# Tuning a nanobody against ExbD

The starting design is a 112-residue nanobody, modelled against the strands and a neighbouring loop of the biopolymer transporter ExbD from an Acidobacteriota bacterium.

Starting nanobody: EVQLVESGGGLVQAGGSLRLSCVASGITSGLYDMAWYRQPPGNERDWVATIVENVGAYADSVKGRFTVSRDNAKNTLYLQMNSLEPEDTATYYCWDDDREIWGQGTLVTVSS

Target, possibly one domain of the protein: MRNRQQSQQSRTIVIQIVWTTNGQPPALKINQENVRWEDLETRLAEIYLKRAEKVAFVRGDADVDFQYVADVIDVAHHAGVERIGLLTEQPESGGE

Numbering runs sequentially along each chain rather than following an antibody scheme. Residues belong to the binder unless marked as the target's.

In CDR2, V52, V55 and A57 gather around target F57, while E53 forms a salt bridge with target R59. In CDR3, D97 and D98 pair with target R11. Nearby, Y37, W95 and W102 meet target Q9.

All structures and outcomes here are computed, with predicted interface quality standing in for measured affinity. Each step is compared with the reference, the best design so far.

## V to T at position 52, G to E at position 56

How does this variant bind compared with the reference?

Prediction: It binds more weakly.

V52 rests against target F57 and L87, while G56 has no steady partner. The variant cannot be placed reliably. A hydroxyl may suit that greasy patch poorly, but either mutation could be responsible.

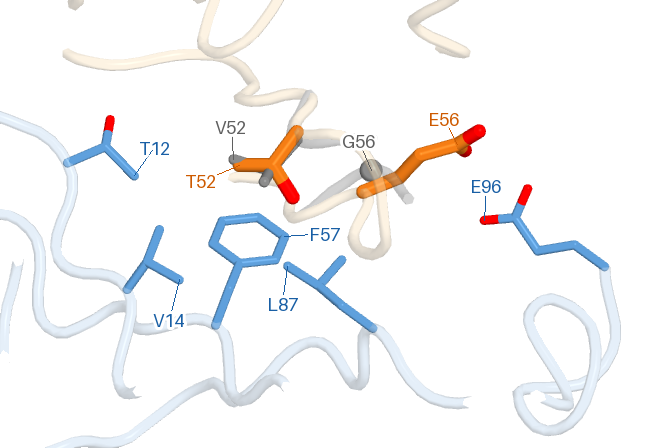
V to T at position 52 and G to E at position 56, overlaid on the earlier pose near target F57 and L87, with old side chains gray, new ones orange and the target blue. Only one of the repeated predictions is pictured each time, with dashes for its possible hydrogen bonds; only those that persist from model to model count as bonds in the text.

## E to Y at positions 53 and 100

Do two tyrosines leave binding better or worse?

Prediction: Worse.

E53 pairs with target R59, and E100 grazes target R11. Removing acids beside arginines plausibly hurts, though the variant has no dependable pose to confirm it.

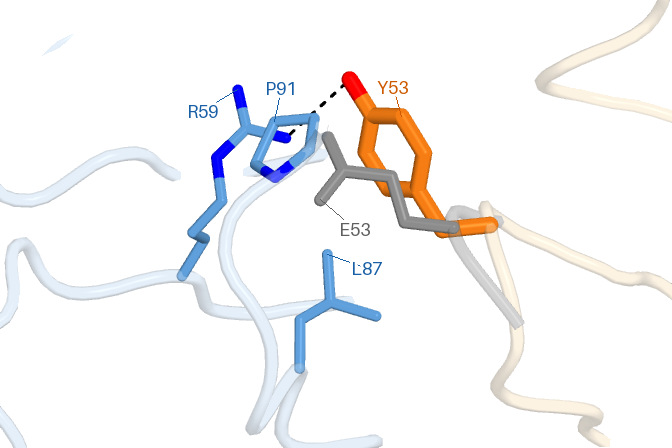
E to Y at position 53, with target R59 and L87.

## A to L at position 57, E to D at position 100

What's the verdict on this pair?

Prediction: Favourable, with improved binding.

The pose shifts. Where A57 meets only target F57, leucine also reaches target V55, I84 and G85. D100 holds no steady contact, so fuller coverage of the strands is the likelier explanation. Both mutations carry forward.

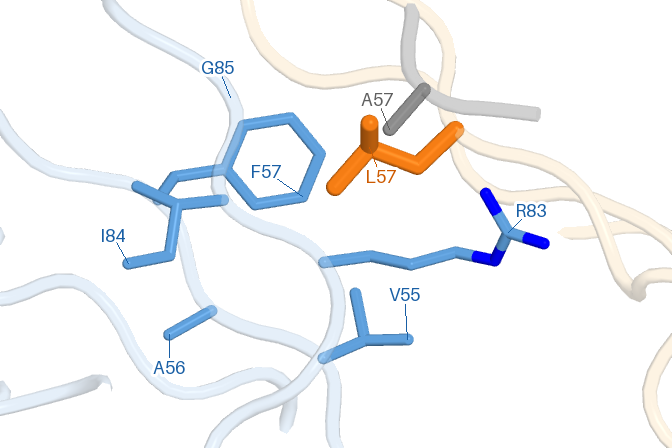
A to L at position 57, with target V55, F57, I84 and G85.

## E to R at position 53, L to R at position 57, D to E at position 97

How does this triple variant compare?

Prediction: It binds far more weakly than the reference.

No trustworthy pose emerges. The arginines may be repelled by target R59 and R83, while lengthening D97 could disturb its bonds to target R11 and T12. These effects cannot be separated here.

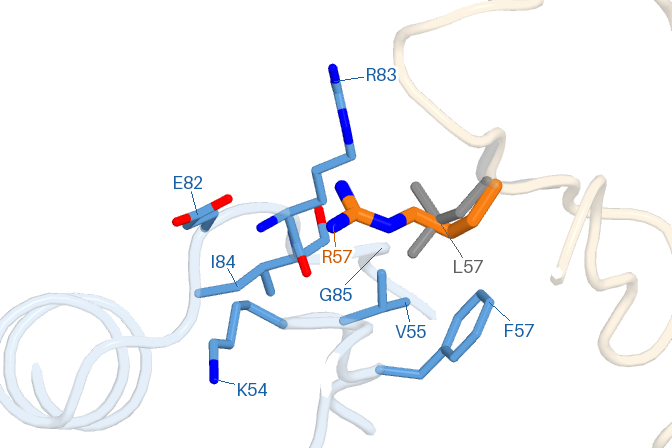
L to R at position 57, overlaid on the earlier pose near target F57 and R83.

## V to I at position 52, G to A at position 56, D to E at position 100

Is binding better or worse with these mutations?

Prediction: Better.

Isoleucine keeps valine's contacts with target F57 and L87 and, being one carbon larger, also reaches target T12. E100 forms a salt bridge with target R11 that the shorter aspartate lacks. A56 finds no steady partner. Credit is uncertain, and all three enter the reference.

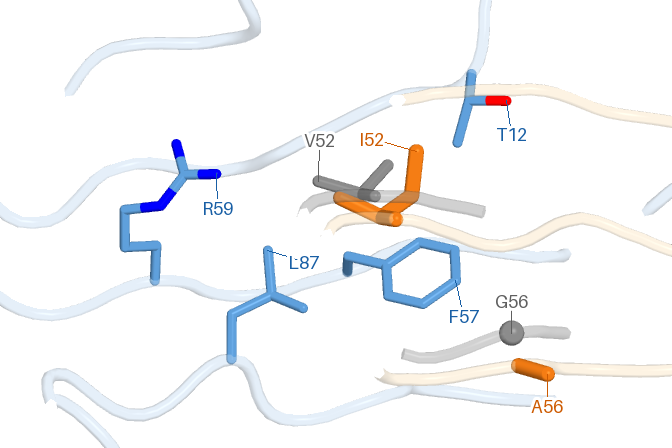
V to I at position 52 and G to A at position 56, with target T12, F57 and L87.

## Y to K at position 32, L to E at position 57

What's the verdict on adding these charges?

Prediction: Favourable. Binding improves.

Position 32 has no lasting contact before or after. Glutamate, like leucine, lies along target V55, F57 and G85, and its charge may suit nearby target R83. Neither mutation is tested alone here, and both are kept.

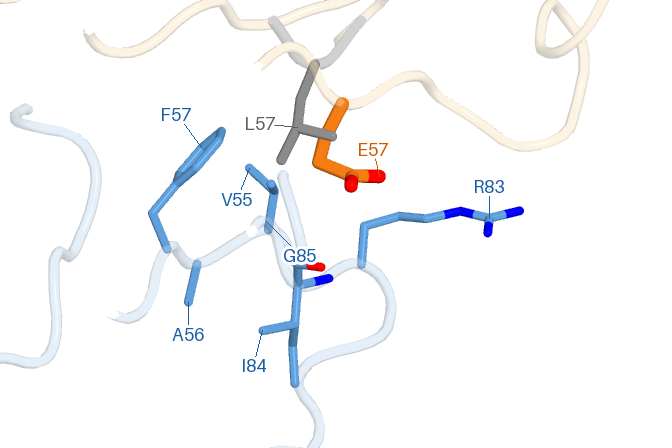
L to E at position 57, with target V55, F57 and R83.

## I to Y at position 52, E to A at position 57

How does this variant bind relative to the reference?

Prediction: It binds far more weakly.

Tyrosine retains isoleucine's partners and adds target V14, but alanine only skims target V55 and F57 and loses target I84 and G85. Lost coverage, an awkwardly bulky ring or both could be the cause.

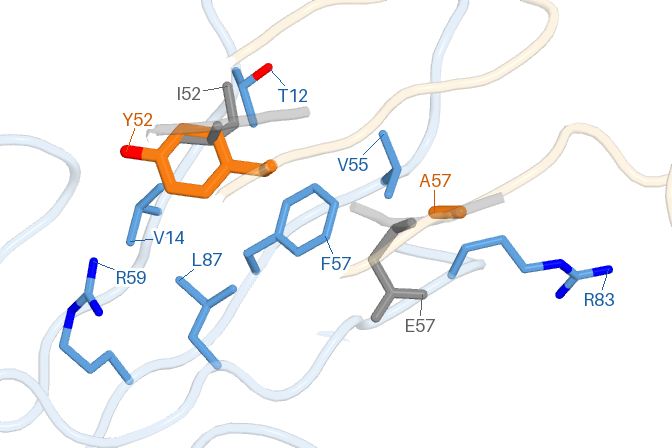
I to Y at position 52 and E to A at position 57, with target V14, V55 and F57.

## I to V at position 52, A to G at position 56, E to A at position 57

Does restoring the starting CDR2 leave binding better or worse?

Prediction: Much worse.

Position 52 loses target T12, and position 57 keeps only target F57. Elsewhere, Y37 gains a hydrogen bond to target E53, but W47 leaves target R83, and D98 and E100 lose bonds to target R11. Shrinking CDR2's side chains seems to unsettle the wider interface.

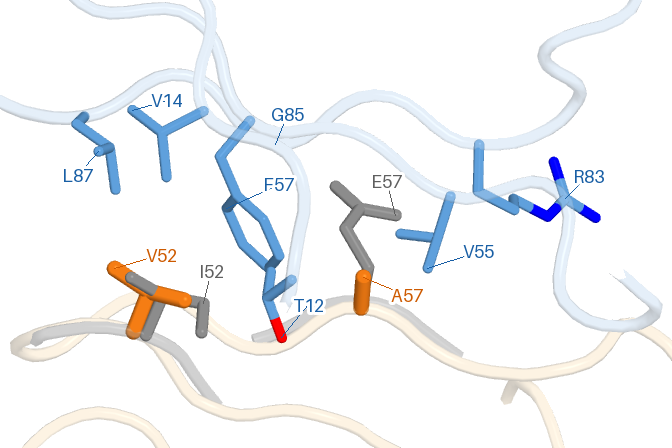
I to V at position 52 and E to A at position 57, with target T12, F57 and L87.

## D to F at position 98

What's the verdict on phenylalanine here?

Prediction: Neutral. Binding is about unchanged.

Both residues hydrogen-bond to target R11 through their own backbone, which probably explains the tolerance. The reference keeps D98.

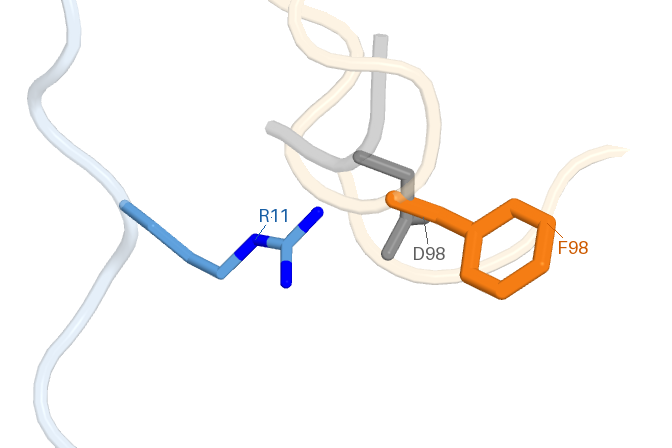
D to F at position 98, with target R11.

## E to R at position 57

How does the charge-reversed variant bind?

Prediction: It binds far more weakly than the reference.

Glutamate lies across the target's strands, whereas the arginine variant has no convincing placement. This mutation alone accounts for the drop, perhaps through its bulk or repulsion from target R83.

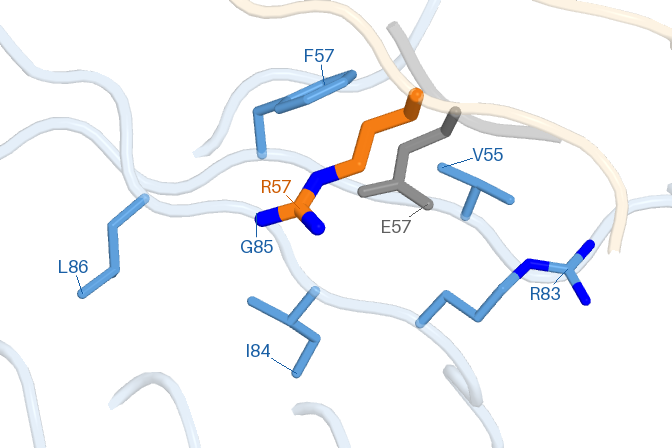
E to R at position 57, with target V55, F57 and R83.

## D to Q at position 97, D to Y at position 98

Is binding better or worse without these aspartates?

Prediction: Much worse.

D97 nestles against target R11 and T12 and hydrogen-bonds to the latter. Glutamine merely brushes the target, and Y98 loses the backbone bond. The pose shifts, breaking E53's salt bridge with target R59. Since position 98 tolerates phenylalanine, losing D97 is the stronger suspect.

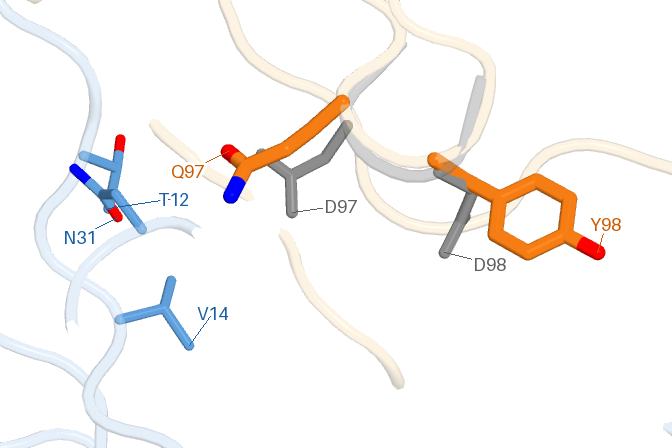
D to Q at position 97 and D to Y at position 98 near target T12, V14 and N31, with the old binder overlaid on the new pose.

## E to A at position 57

What's the verdict on alanine alone?

Prediction: Unfavourable, with weaker binding.

Alanine retains target F57 but loses target V55, I84 and G85, suggesting that reach matters. Both earlier variants containing this mutation fall further, so tyrosine at 52, and the paired reversions at 52 and 56, appear to carry their own costs.

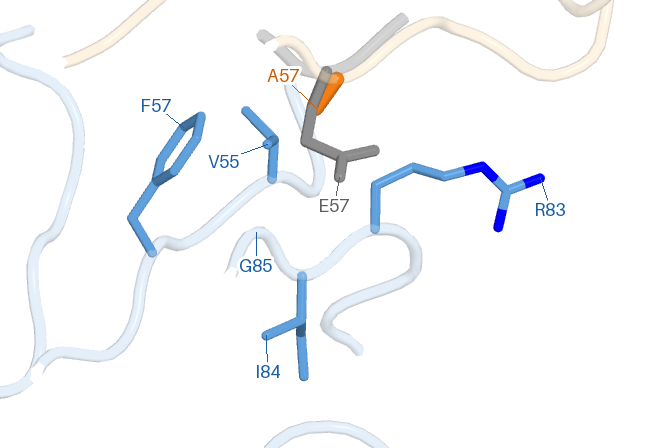
E to A at position 57, with target V55, F57, I84 and G85.

## I to L at position 52, V to L at position 55, E to V at position 100

How does this variant compare with the reference?

Prediction: It binds far more weakly.

L52 keeps the same partners, L55 trades target L87 for target G85 and L86, and V100 touches target R11 without a salt bridge. CDR2 may fit best with side chains that branch close to the backbone, but the contacts don't clearly explain so large a loss.

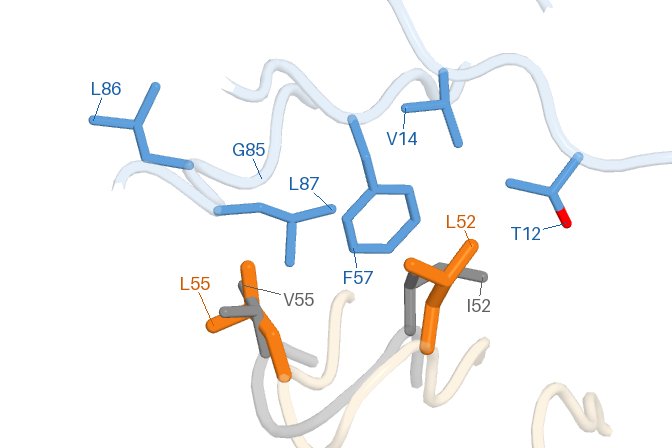
I to L at position 52 and V to L at position 55, with target F57, L86 and L87.

## W to Y at position 95, E to L at position 100

Does this pair leave binding better or worse?

Prediction: Worse.

W95 only grazes target S10, while tyrosine rests on target Q9 and hydrogen-bonds to its backbone. L100 stays against target R11 but gives up the salt bridge. These contacts alone don't identify the cause.

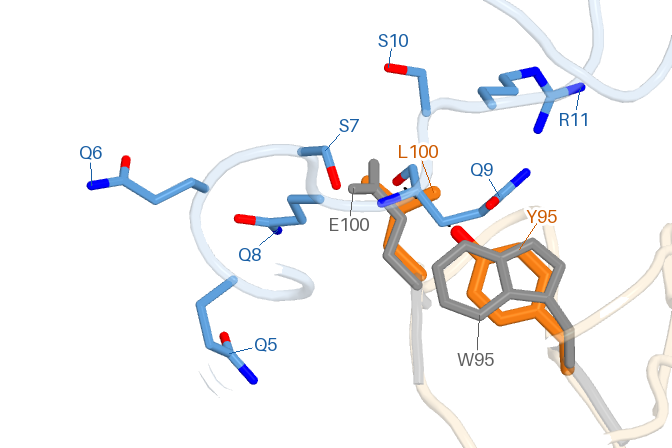
W to Y at position 95 and E to L at position 100, with target Q9, S10 and R11.

## W to Y at position 95

What's the verdict on this tyrosine by itself?

Prediction: Unfavourable. Binding weakens.

A faint contact with target S10 becomes a faint one with target Q9, which explains little. The larger tryptophan might help support the binder's own CDR3.

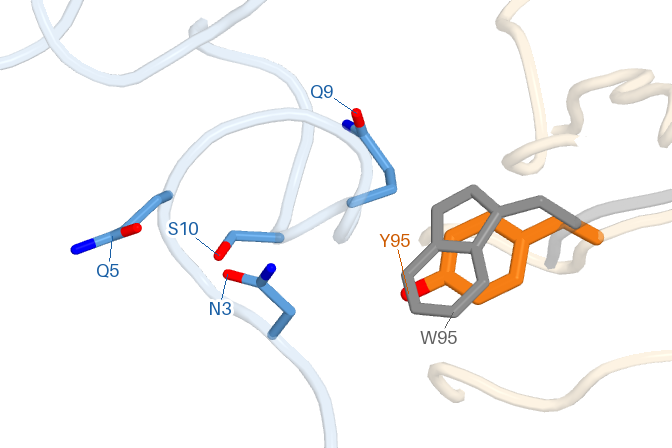
W to Y at position 95, with target Q9 and S10.

## E to L at position 100

How does the variant with only this leucine bind?

Prediction: It binds more tightly than the reference.

The salt bridge goes, but contact with target R11 remains. Leucine may suit the arginine's hydrocarbon stem, and exposed salt bridges often contribute little. This points to Y95 as the liability in the earlier pair. L100 joins the reference.

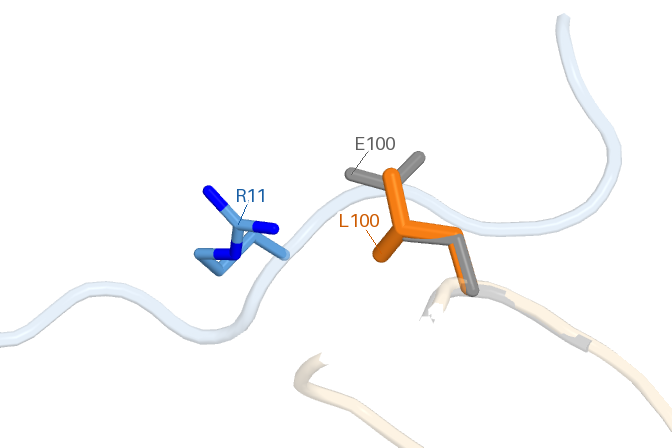
E to L at position 100 beside target R11, with the old binder overlaid on the new pose.

## Y to F at position 58

Does removing this hydroxyl leave binding better or worse?

Prediction: Neither; binding looks about equal.

Either ring only brushes target R83, so the hydroxyl seems dispensable. Y58 stays.

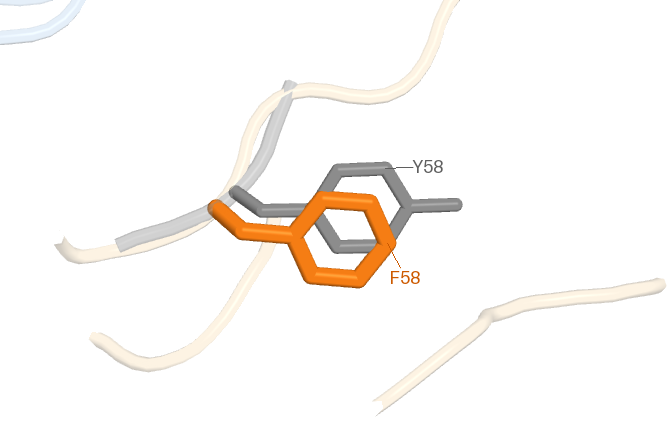
Y to F at position 58, with no target residue close enough to draw.

## The resulting design

Best design overall: EVQLVESGGGLVQAGGSLRLSCVASGITSGLKDMAWYRQPPGNERDWVATIIENVAEYADSVKGRFTVSRDNAKNTLYLQMNSLEPEDTATYYCWDDDRLIWGQGTLVTVSS

It is predicted to bind far better than the start. It carries Y to K at position 32, V to I at position 52, G to A at position 56, A to E at position 57 and E to L at position 100.

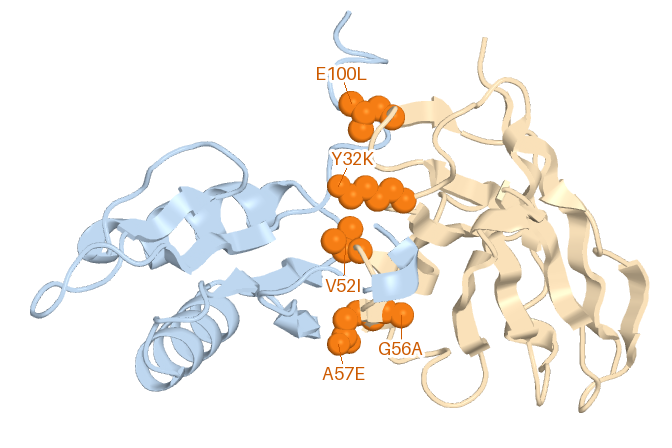
The final complex, with the target pale blue, the binder pale orange and side chains that differ from the start as orange spheres.

## What this target wants

The predictions favour a CDR2 that covers target F57 and L87 with compact, branched hydrophobic residues, I52 and V55, with acids alongside. E53 pairs with target R59. E57 spans the strands and, in the final model, forms a salt bridge with target R83.

Along the target's loop, they favour a short hydrogen-bonding D97 at target T12, a nonpolar L100 against target R11, and W95 beside Y37 and W102 around target Q9. Positions 58 and 98 tolerate phenylalanine, while the individual value of K32 and A56 is unresolved.

The clearest things to avoid are arginine or alanine at 57 and tyrosine at 95. Evidence from combined mutations also argues against polar or bulky residues at 52 and against replacing E53 or D97.